# Nanobody replacements against 7,8-dihydroneopterin aldolase

The target is 7,8-dihydroneopterin aldolase from Bacillales.

Target sequence: MDKIFVEGMRFYGYHGAYRAENELGQRFNADVVLEMDTRNAASTDELEDTVNYALVYSLAQEIIEGDAVQLVETLANRLADRLLEVFPPVQGVTVKVTKPDPPIHGHYNAVAVEVSRERRRNEH

Starting nanobody, numbered sequentially: EVQLVESGGGLVQAGGSLGLSCSASGLSGLFLAMGWYRQAPGKQREFVARISLAGTLEYADTVKGRFTISRDNAKNTVYLQMNSLKPEDTAVYYCSSTDWLKQEYWGQGTLVTVSS

In silico complex, binder last:
């Protein structure tokens, strides 16, 4: 299955389980991989036969810069679900949401959650 | 070329219900937002309802609780279910959409008449 990458999207949000996160906010990064057969789009050379990357960004922005949630898992799962719903040709998605500067004790580069989803072809 | 086609308008008695739909074509079907506006005779076009790509809903105060907007992304179609209709809901209802370039598109409108 071919892959389409929309990587390095950077946002600012107020998600988190800690009060400081909800009050001060922080940066969040998102990386999206979409799995679809690209051969039809290549033969037609039409934007409507593939995924418009600007819409992937806008969808991620709306979710990650929207109403605060506690868990990065929530953001990642919501974005993955919406990507499958919004883009019918997509057969699978992988979404990684990263906190590059989490306000927690320790020495590390980042905290991230990555989720994967596949389209259920036989479900109504 | 983007085209928006509304359907479902008509005459209905006060207290009744009516469902509108709007199909969009001409782009790979992906609008950031889709929504409804209305214009009564002699008045300015006013906002009714909007639904974003992520599913965020917005309603004008005058229709909250009575109207429900939804969208079917696979069909690139937006719906407006109008319940508890009042004579003041009489208007031409216009479908609107916003593409990823922030361009706005409008349908030709469908007339809804609510009789007493």
């Amino acid at each position: 299955m071919d892959k389409i990458f929309v990587e390095g999207m950077r946002f600012y949000g107020y998600h988190g389980a800690y009060r400081a996160e909800n009050e001060l906010g922080q940066r969040f990064n998102a990386d999206v991989v979409l799995e679809m057969d690209t051969r039809n789009a290549a033969s037609t050379d039409e934007l409507e036969d593939t995924v418009n990357y600007a819409l992937v960004y806008s969808l991620a922005q709306e979710i990650i810069e929207g109403d605060a949630v506690q868990l990065v898992e929530t953001l990642a799962n919501r974005l993955a679900d919406r990507l499958l719903e919004v883009f019918p040709p997509v057969q699978g998605v992988t979404v990684k949401v990263t906190k590059p500067d989490p306000p927690i004790h320790g020495h590390y580069n980042a905290v991230a959650v990555e989720v994967s989803r596949e389209r259920r072809r036989n479900e109504h | 070329e983007v085209q928006l086609v509304e359907s479902g308008g008509g005459l209905v008695q006060a207290g009744g219900s009516l469902g509108l739909s709007c199909s969009a074509s001409g782009l790979s079907g992906l609008f950031l937002a889709m929504g409804w506006y209305r214009q009564a005779p002699g008045k300015q076009r006013e906002f009714v309802a909007r639904i974003s790509l992520a599913g965020t809903l917005e309603y004008a105060d005058t229709v909250k609780g009575r109207f429900t907007i939804s969208r079917d992304n696979a069909k690139n179609t937006v719906y407006l279910q109008m319940n508890s209709l009042k004579p003041e809901d009489t208007a031409v209802y216009y479908c609107s959409s916003t593409d990823w370039l922030k361009q706005e598109y409008w349908g030709q409108g469908t007339l809804v008449t609510v009789s007493s």

All structures and binding effects here are computed predictions, not measurements.

## S52K

Binder Ser52, in CDR2, hydrogen-bonds to target Glu62. The S52K mutant is predicted to bind better and becomes the parent sequence. Lys52 packs against Glu62, which gains backbone hydrogen bonds with binder Leu53 and Gly55. Binder Ala54 also reaches target Ile63, while binder Leu30 leaves target Phe87. Better seating of the loop probably explains the gain.

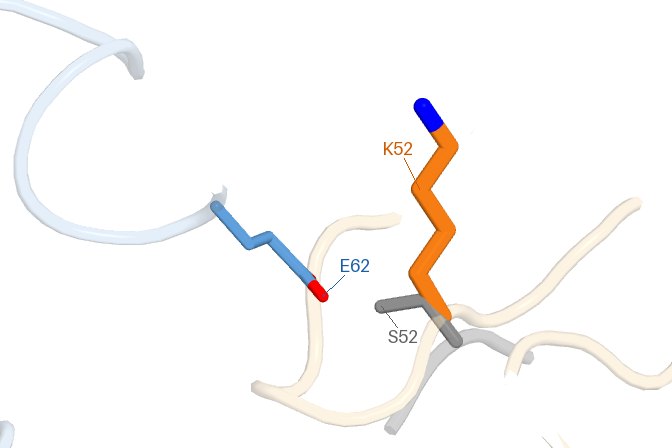
S52K beside target Glu62, with the old side chain gray, the new one orange and target residues blue. Here and below, any dashes link polar atoms that lie close in one sampled model; the text counts only contacts that most of the models share.

## L30V

Binder Leu30, in CDR1, rests against target Leu55 and Val86. One would expect the L30V mutant to bind about as tightly as the parent sequence, which stays unchanged. Valine keeps only Leu55, suggesting that this position's Val86 contact matters little.

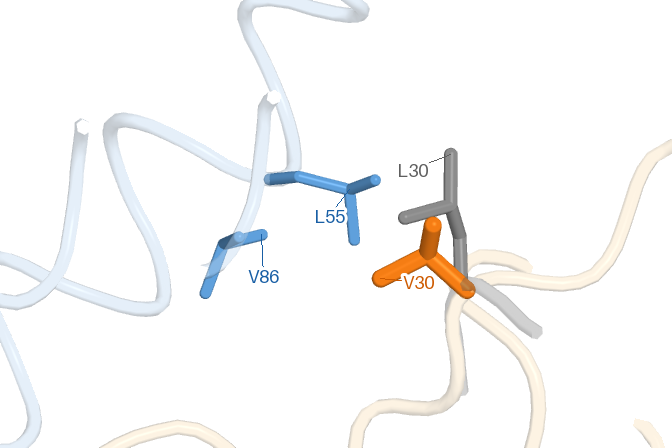
L30V with target Leu55 and Val86.

## T56R

Binder Thr56, in CDR2, packs against target Glu62 and hydrogen-bonds to it through backbone and side chain. The predicted effect of T56R is unfavorable, so it is dropped. Arginine trades those contacts for a salt bridge with target Asp67, apparently too little compensation.

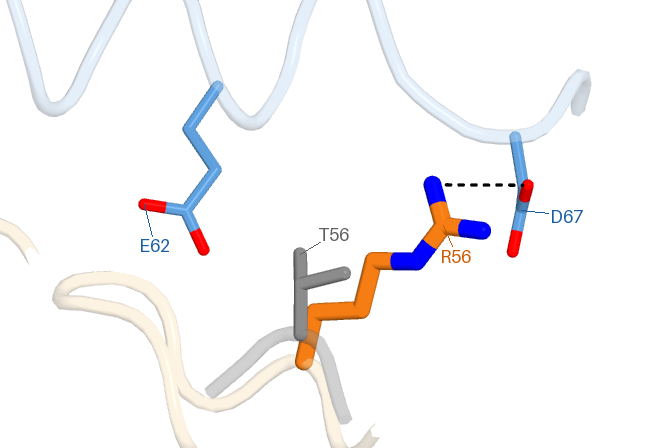
T56R with target Glu62 and Asp67.

## A54I

Binder Ala54, in CDR2, makes backbone hydrogen bonds to target Glu62 and Arg82 and nestles against Glu62 and Ile63. The modelled effect of A54I is a large reduction in binding, and the parent sequence stays. No reliable binding geometry emerges, plausibly because branched isoleucine cannot fit where the backbone approaches so closely.

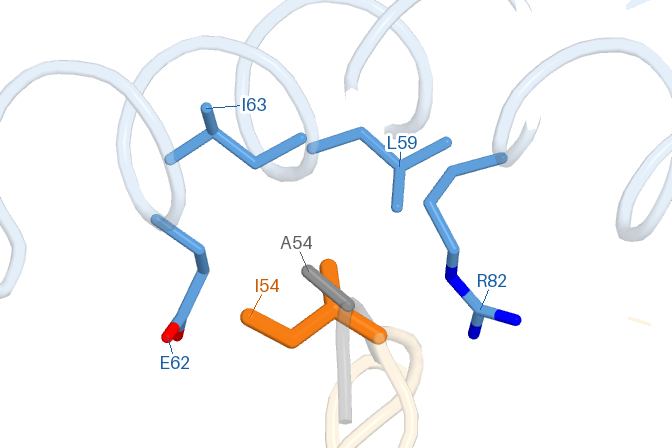
A54I with target Leu59, Glu62, Ile63 and Arg82.

## S28R, L53M and T56S

Binder Ser28, in CDR1, has no stable contact. Binder Leu53 touches target Leu55, Leu59 and Val86 and makes backbone hydrogen bonds to Glu62 and Arg82, while binder Thr56 holds Glu62. Together, these replacements are predicted to make a far poorer binder and are discarded. The complex cannot be modelled confidently. Losing threonine's methyl group might loosen the loop, but no single replacement can be blamed.

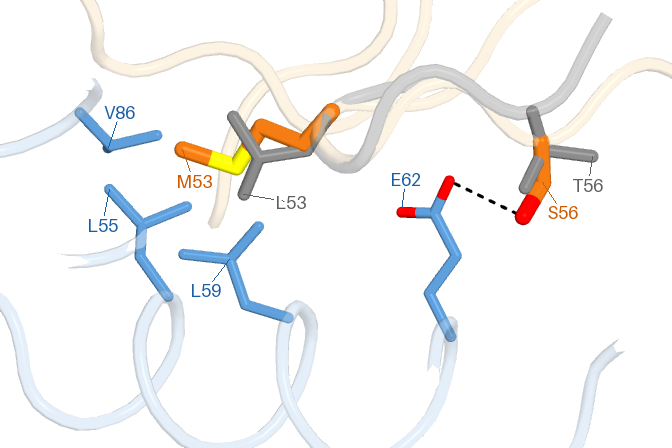
L53M and T56S with target Leu55, Leu59, Glu62 and Val86.

## L53P

Binder Leu53 supplies both hydrophobic packing and backbone bonds to target Glu62 and Arg82. In silico, the P53-bearing mutant's affinity declines sharply, and the parent sequence stands. There is no dependable pose to inspect, but proline lacks an amide hydrogen and restricts the backbone, which could disrupt the loop's bonding.

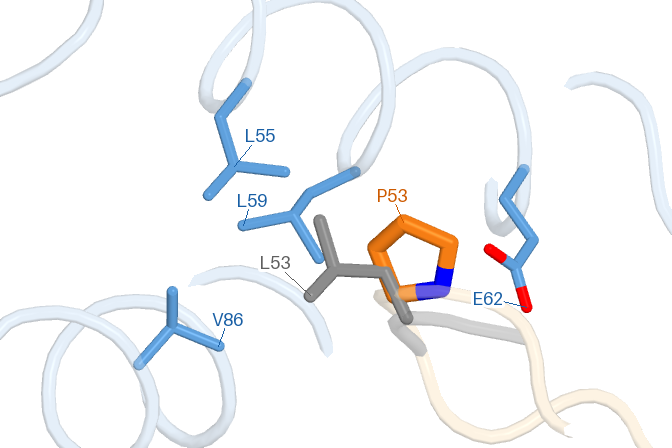
L53P with target Leu55, Leu59, Glu62 and Val86.

## K52S, W100Y and Q103R

Binder Lys52 lies against target Glu62. In CDR3, Trp100 touches target Leu47, Asn52 and Leu55, while Gln103 has no steady partner. This mutant is predicted to bind worse and is not kept.

Ser52 hydrogen-bonds to Glu62, Tyr100 touches target Asn52, Ala54 and Leu55, and Arg103 stays unengaged. Binder residues 53, 55 and 56 lose their backbone bonds to Glu62. That suggests undoing S52K is costly, although the replacements are not separated here.

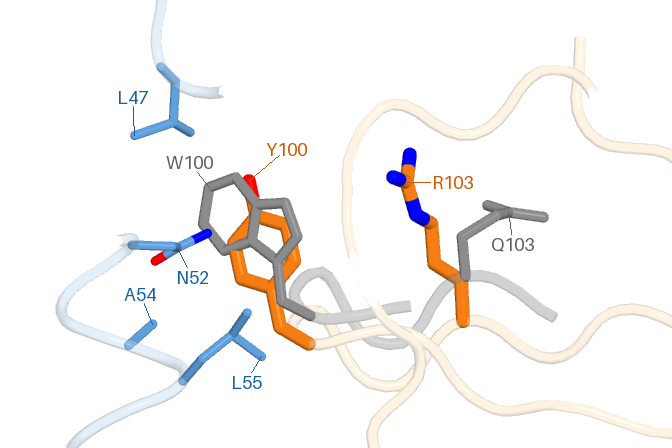
W100Y and Q103R with target Leu47, Asn52, Ala54 and Leu55.

## S28R, G55R and W100Y

In the binder, Ser28 lacks a steady partner, Gly55 in CDR2 bonds to target Glu62 through its backbone, and Trp100 touches target Leu47, Asn52 and Leu55. One would expect this mutant to bind more tightly, and it becomes the parent sequence.

Arg28 forms a salt bridge with target Glu46 and leans on Glu48. Arg55 keeps the backbone bond and pairs with target Glu85. Tyr100 touches only target Ala54, and binder Leu32 loses its packing against target Leu55. Charge pairing with this acidic surface plausibly outweighs the lost packing, but the credit belongs to the group.

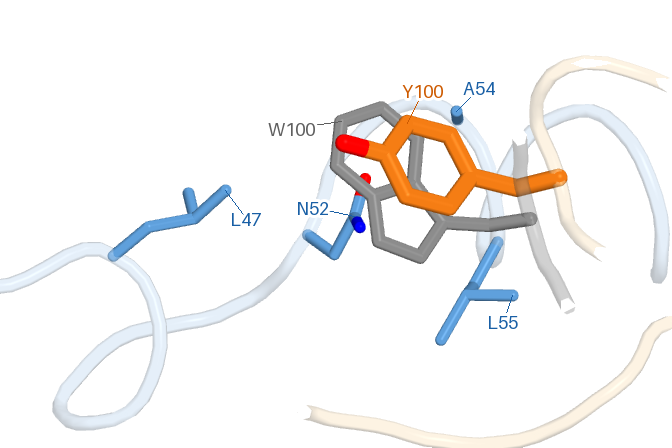
W100Y with target Leu47, Asn52, Ala54 and Leu55.

## L53M

Binder Leu53 sits against target Leu55, Leu59 and Val86, with a backbone bond to Glu62. The computed effect of L53M is essentially null, so leucine stays. Methionine exchanges target Val86 for Ser58, and binder Arg55 loses its backbone bond to Glu62. This hydrophobic patch seems to accept either side chain.

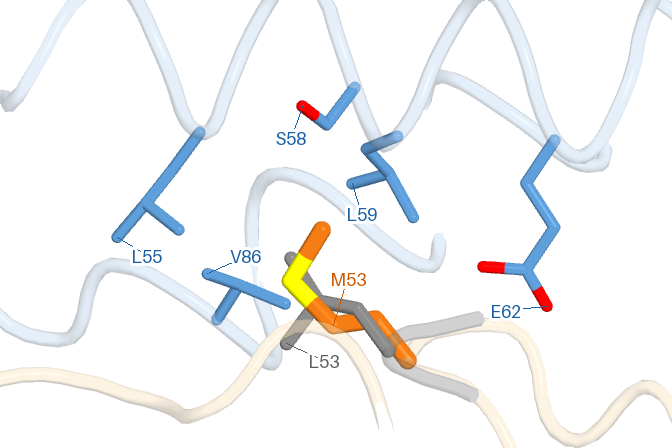
L53M with target Leu55, Ser58, Leu59, Glu62 and Val86.

## L30A

Binder Leu30 now only grazes target Leu55 and Val86. The predicted effect of L30A is an improvement, and it is carried forward. Alanine's contacts are equally marginal, but target Leu55 now packs with binder Tyr100 instead of binder Leu53. Removing bulk may let neighboring loops settle, although the smaller trim to valine is neutral in an earlier parent sequence.

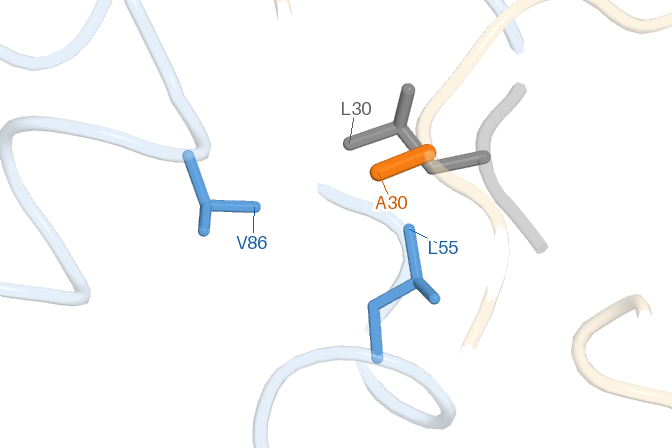
L30A with target Leu55 and Val86.

## R28M

In this parent sequence, binder Arg28 rests on target Glu48 without a salt bridge. R28M is predicted to make a poorer binder, so arginine stays. Methionine touches Glu48 too, so the contacts do not explain the drop. Losing positive charge near acidic residues may.

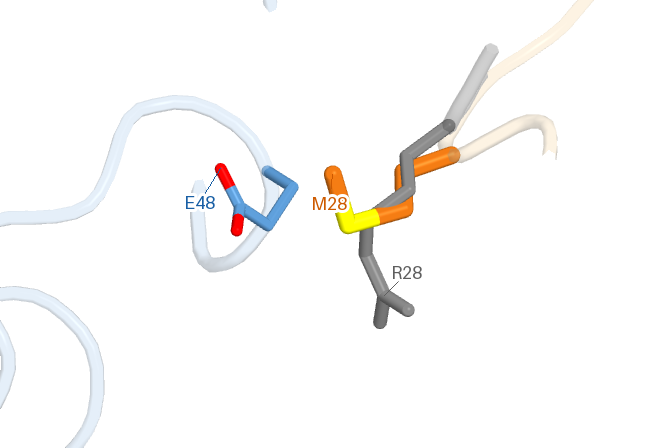
R28M with target Glu48.

## L53F, A54V and Y100H

Binder Leu53 touches target Leu59 and Val86, and binder Ala54 fits against target Glu62, Ile63 and Arg82. Both bond to Glu62 through their backbones. Binder Tyr100 covers target Ala54 and Leu55. In silico, the mutant's affinity falls steeply, and it is discarded. Its placement is uncertain. Crowding at position 54 would agree with A54I, but the other replacements may contribute.

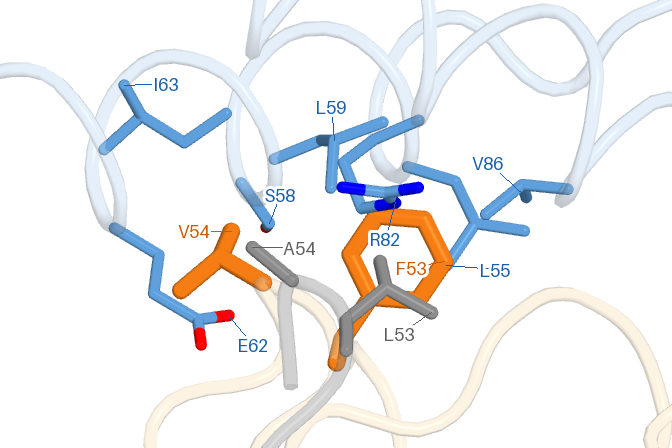
L53F and A54V, overlaid on the parent sequence's pose, with target Leu55, Leu59, Glu62, Ile63, Arg82 and Val86.

## R28G, L32D and A54L

In the binder, Arg28 touches target Glu48, Leu32 in CDR1 brushes target Leu55 and Ser58, and Ala54 sits against target Glu62, Ile63 and Arg82. This mutant is predicted to bind far worse and is dropped. No trustworthy pose results. Lost positive charge, a new carboxylate facing an acidic target and bulk at position 54 are all possible causes.

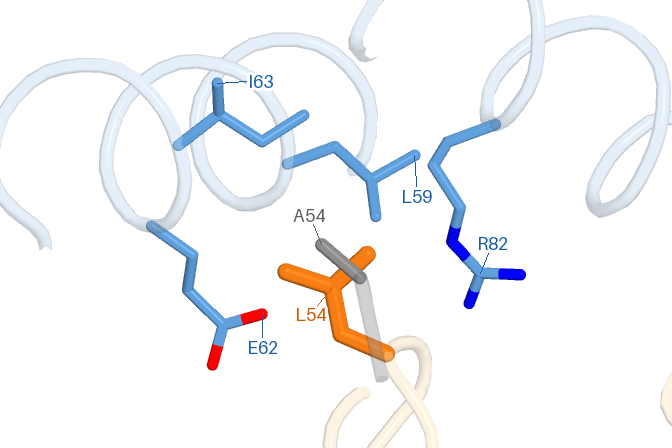
A54L with target Leu59, Glu62, Ile63 and Arg82.

## R55H

Binder Arg55 forms a salt bridge with target Glu85 but lies near the target's like-charged Arg82. One would expect the R55H mutant to bind about as tightly, and the parent sequence is retained. Histidine packs against Arg82 and hydrogen-bonds to Glu85. Binder Ala54 gains a backbone bond to Arg82, and framework Asn73 bonds to Glu85. These gains and reduced repulsion may balance the lost salt bridge.

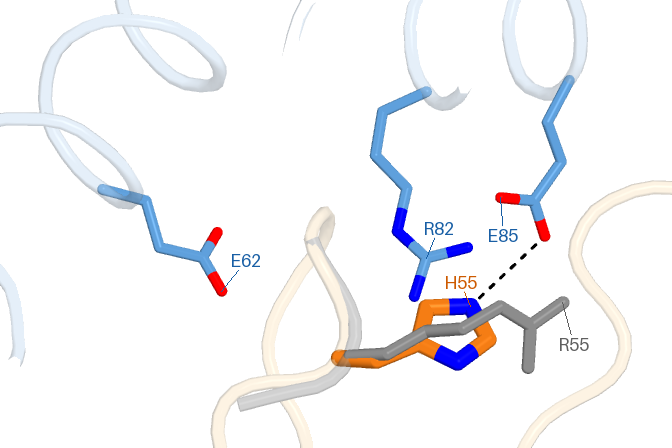
R55H with target Glu62, Arg82 and Glu85.

## L27Q, L53M and E58K

Binder Leu27 in CDR1 and Glu58 in CDR2 have no lasting contacts, while Leu53 touches target Leu59 and Val86 and bonds to Glu62. The combined predicted effect is favorable, giving a new parent sequence.

Met53 keeps the backbone bond and spans target Leu55, Ser58, Leu59 and Val86. Gln27 skims target Glu48, which now forms a salt bridge with binder Arg28, and binder Asn73 packs and hydrogen-bonds with target Glu85. Lys58 finds no steady partner, though the charge reversal may suit the acidic target. Since L53M alone is neutral earlier, the gain probably depends on its companions or the changed background.

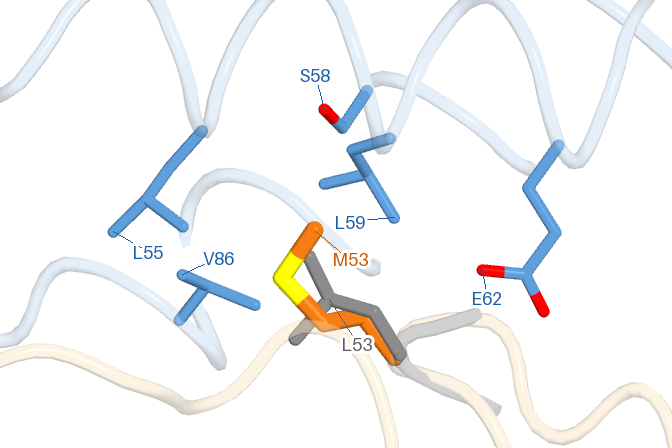
L53M with target Leu55, Ser58, Leu59, Glu62 and Val86.

## K52H, T56L and Y100W

Binder Lys52 and Thr56 both touch target Glu62, with Thr56 also hydrogen-bonding to it. Binder Tyr100 lies on target Asn52, Ala54 and Leu55. The modelled effect is a large reduction in binding, so none of the replacements is kept. No convincing complex emerges. Leucine lacks threonine's hydroxyl, making a disrupted hold on Glu62 plausible, but the individual effects are unresolved.

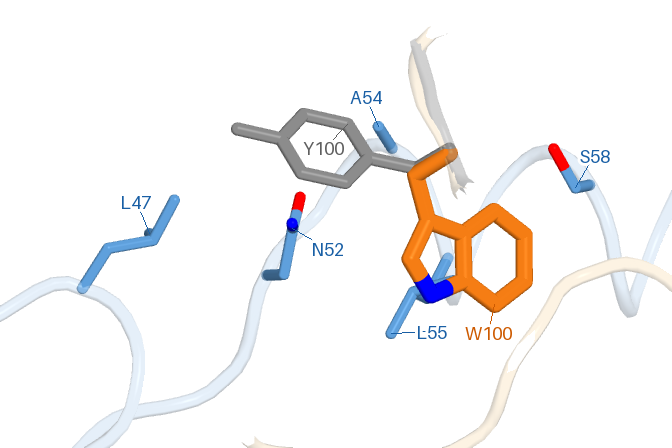
Y100W, overlaid on the parent sequence's pose, with target Leu47, Asn52, Ala54, Leu55 and Ser58.

## What this target wants from a binder

The best design carries L27Q, S28R, L30A, S52K, L53M, G55R, E58K and W100Y, and is predicted to bind far better than the starting nanobody.

Final sequence: EVQLVESGGGLVQAGGSLGLSCSASGQRGAFLAMGWYRQAPGKQREFVARIKMARTLKYADTVKGRFTISRDNAKNTVYLQMNSLKPEDTAVYYCSSTDYLKQEYWGQGTLVTVSS

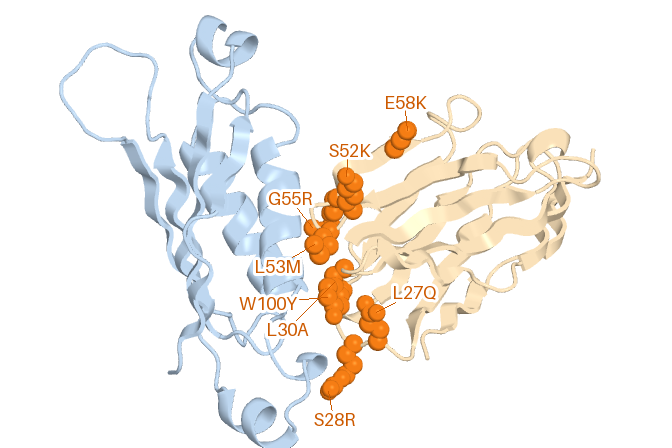
The final complex, with the target pale blue, the binder pale orange and side chains that differ from the start as orange spheres.

Above all, the predictions favor a CDR2 loop wrapped around target Glu62, with backbone hydrogen bonds from binder residues 53 to 56. They favor lysine at 52, methionine or leucine at 53 for the target's hydrophobic patch, small alanine at 54 and hydroxyl-bearing threonine at 56. At 55, arginine or histidine can engage target Glu85, alongside binder Asn73.

Around that core, the favored designs have a positive residue at 28 near target Glu48 and Asp49, alanine at 30 and an aromatic ring at 100, although tyrosine's advantage over tryptophan is never isolated. The predictions argue against bulk at 54, proline at 53, arginine at 56 and removing the charge at 28.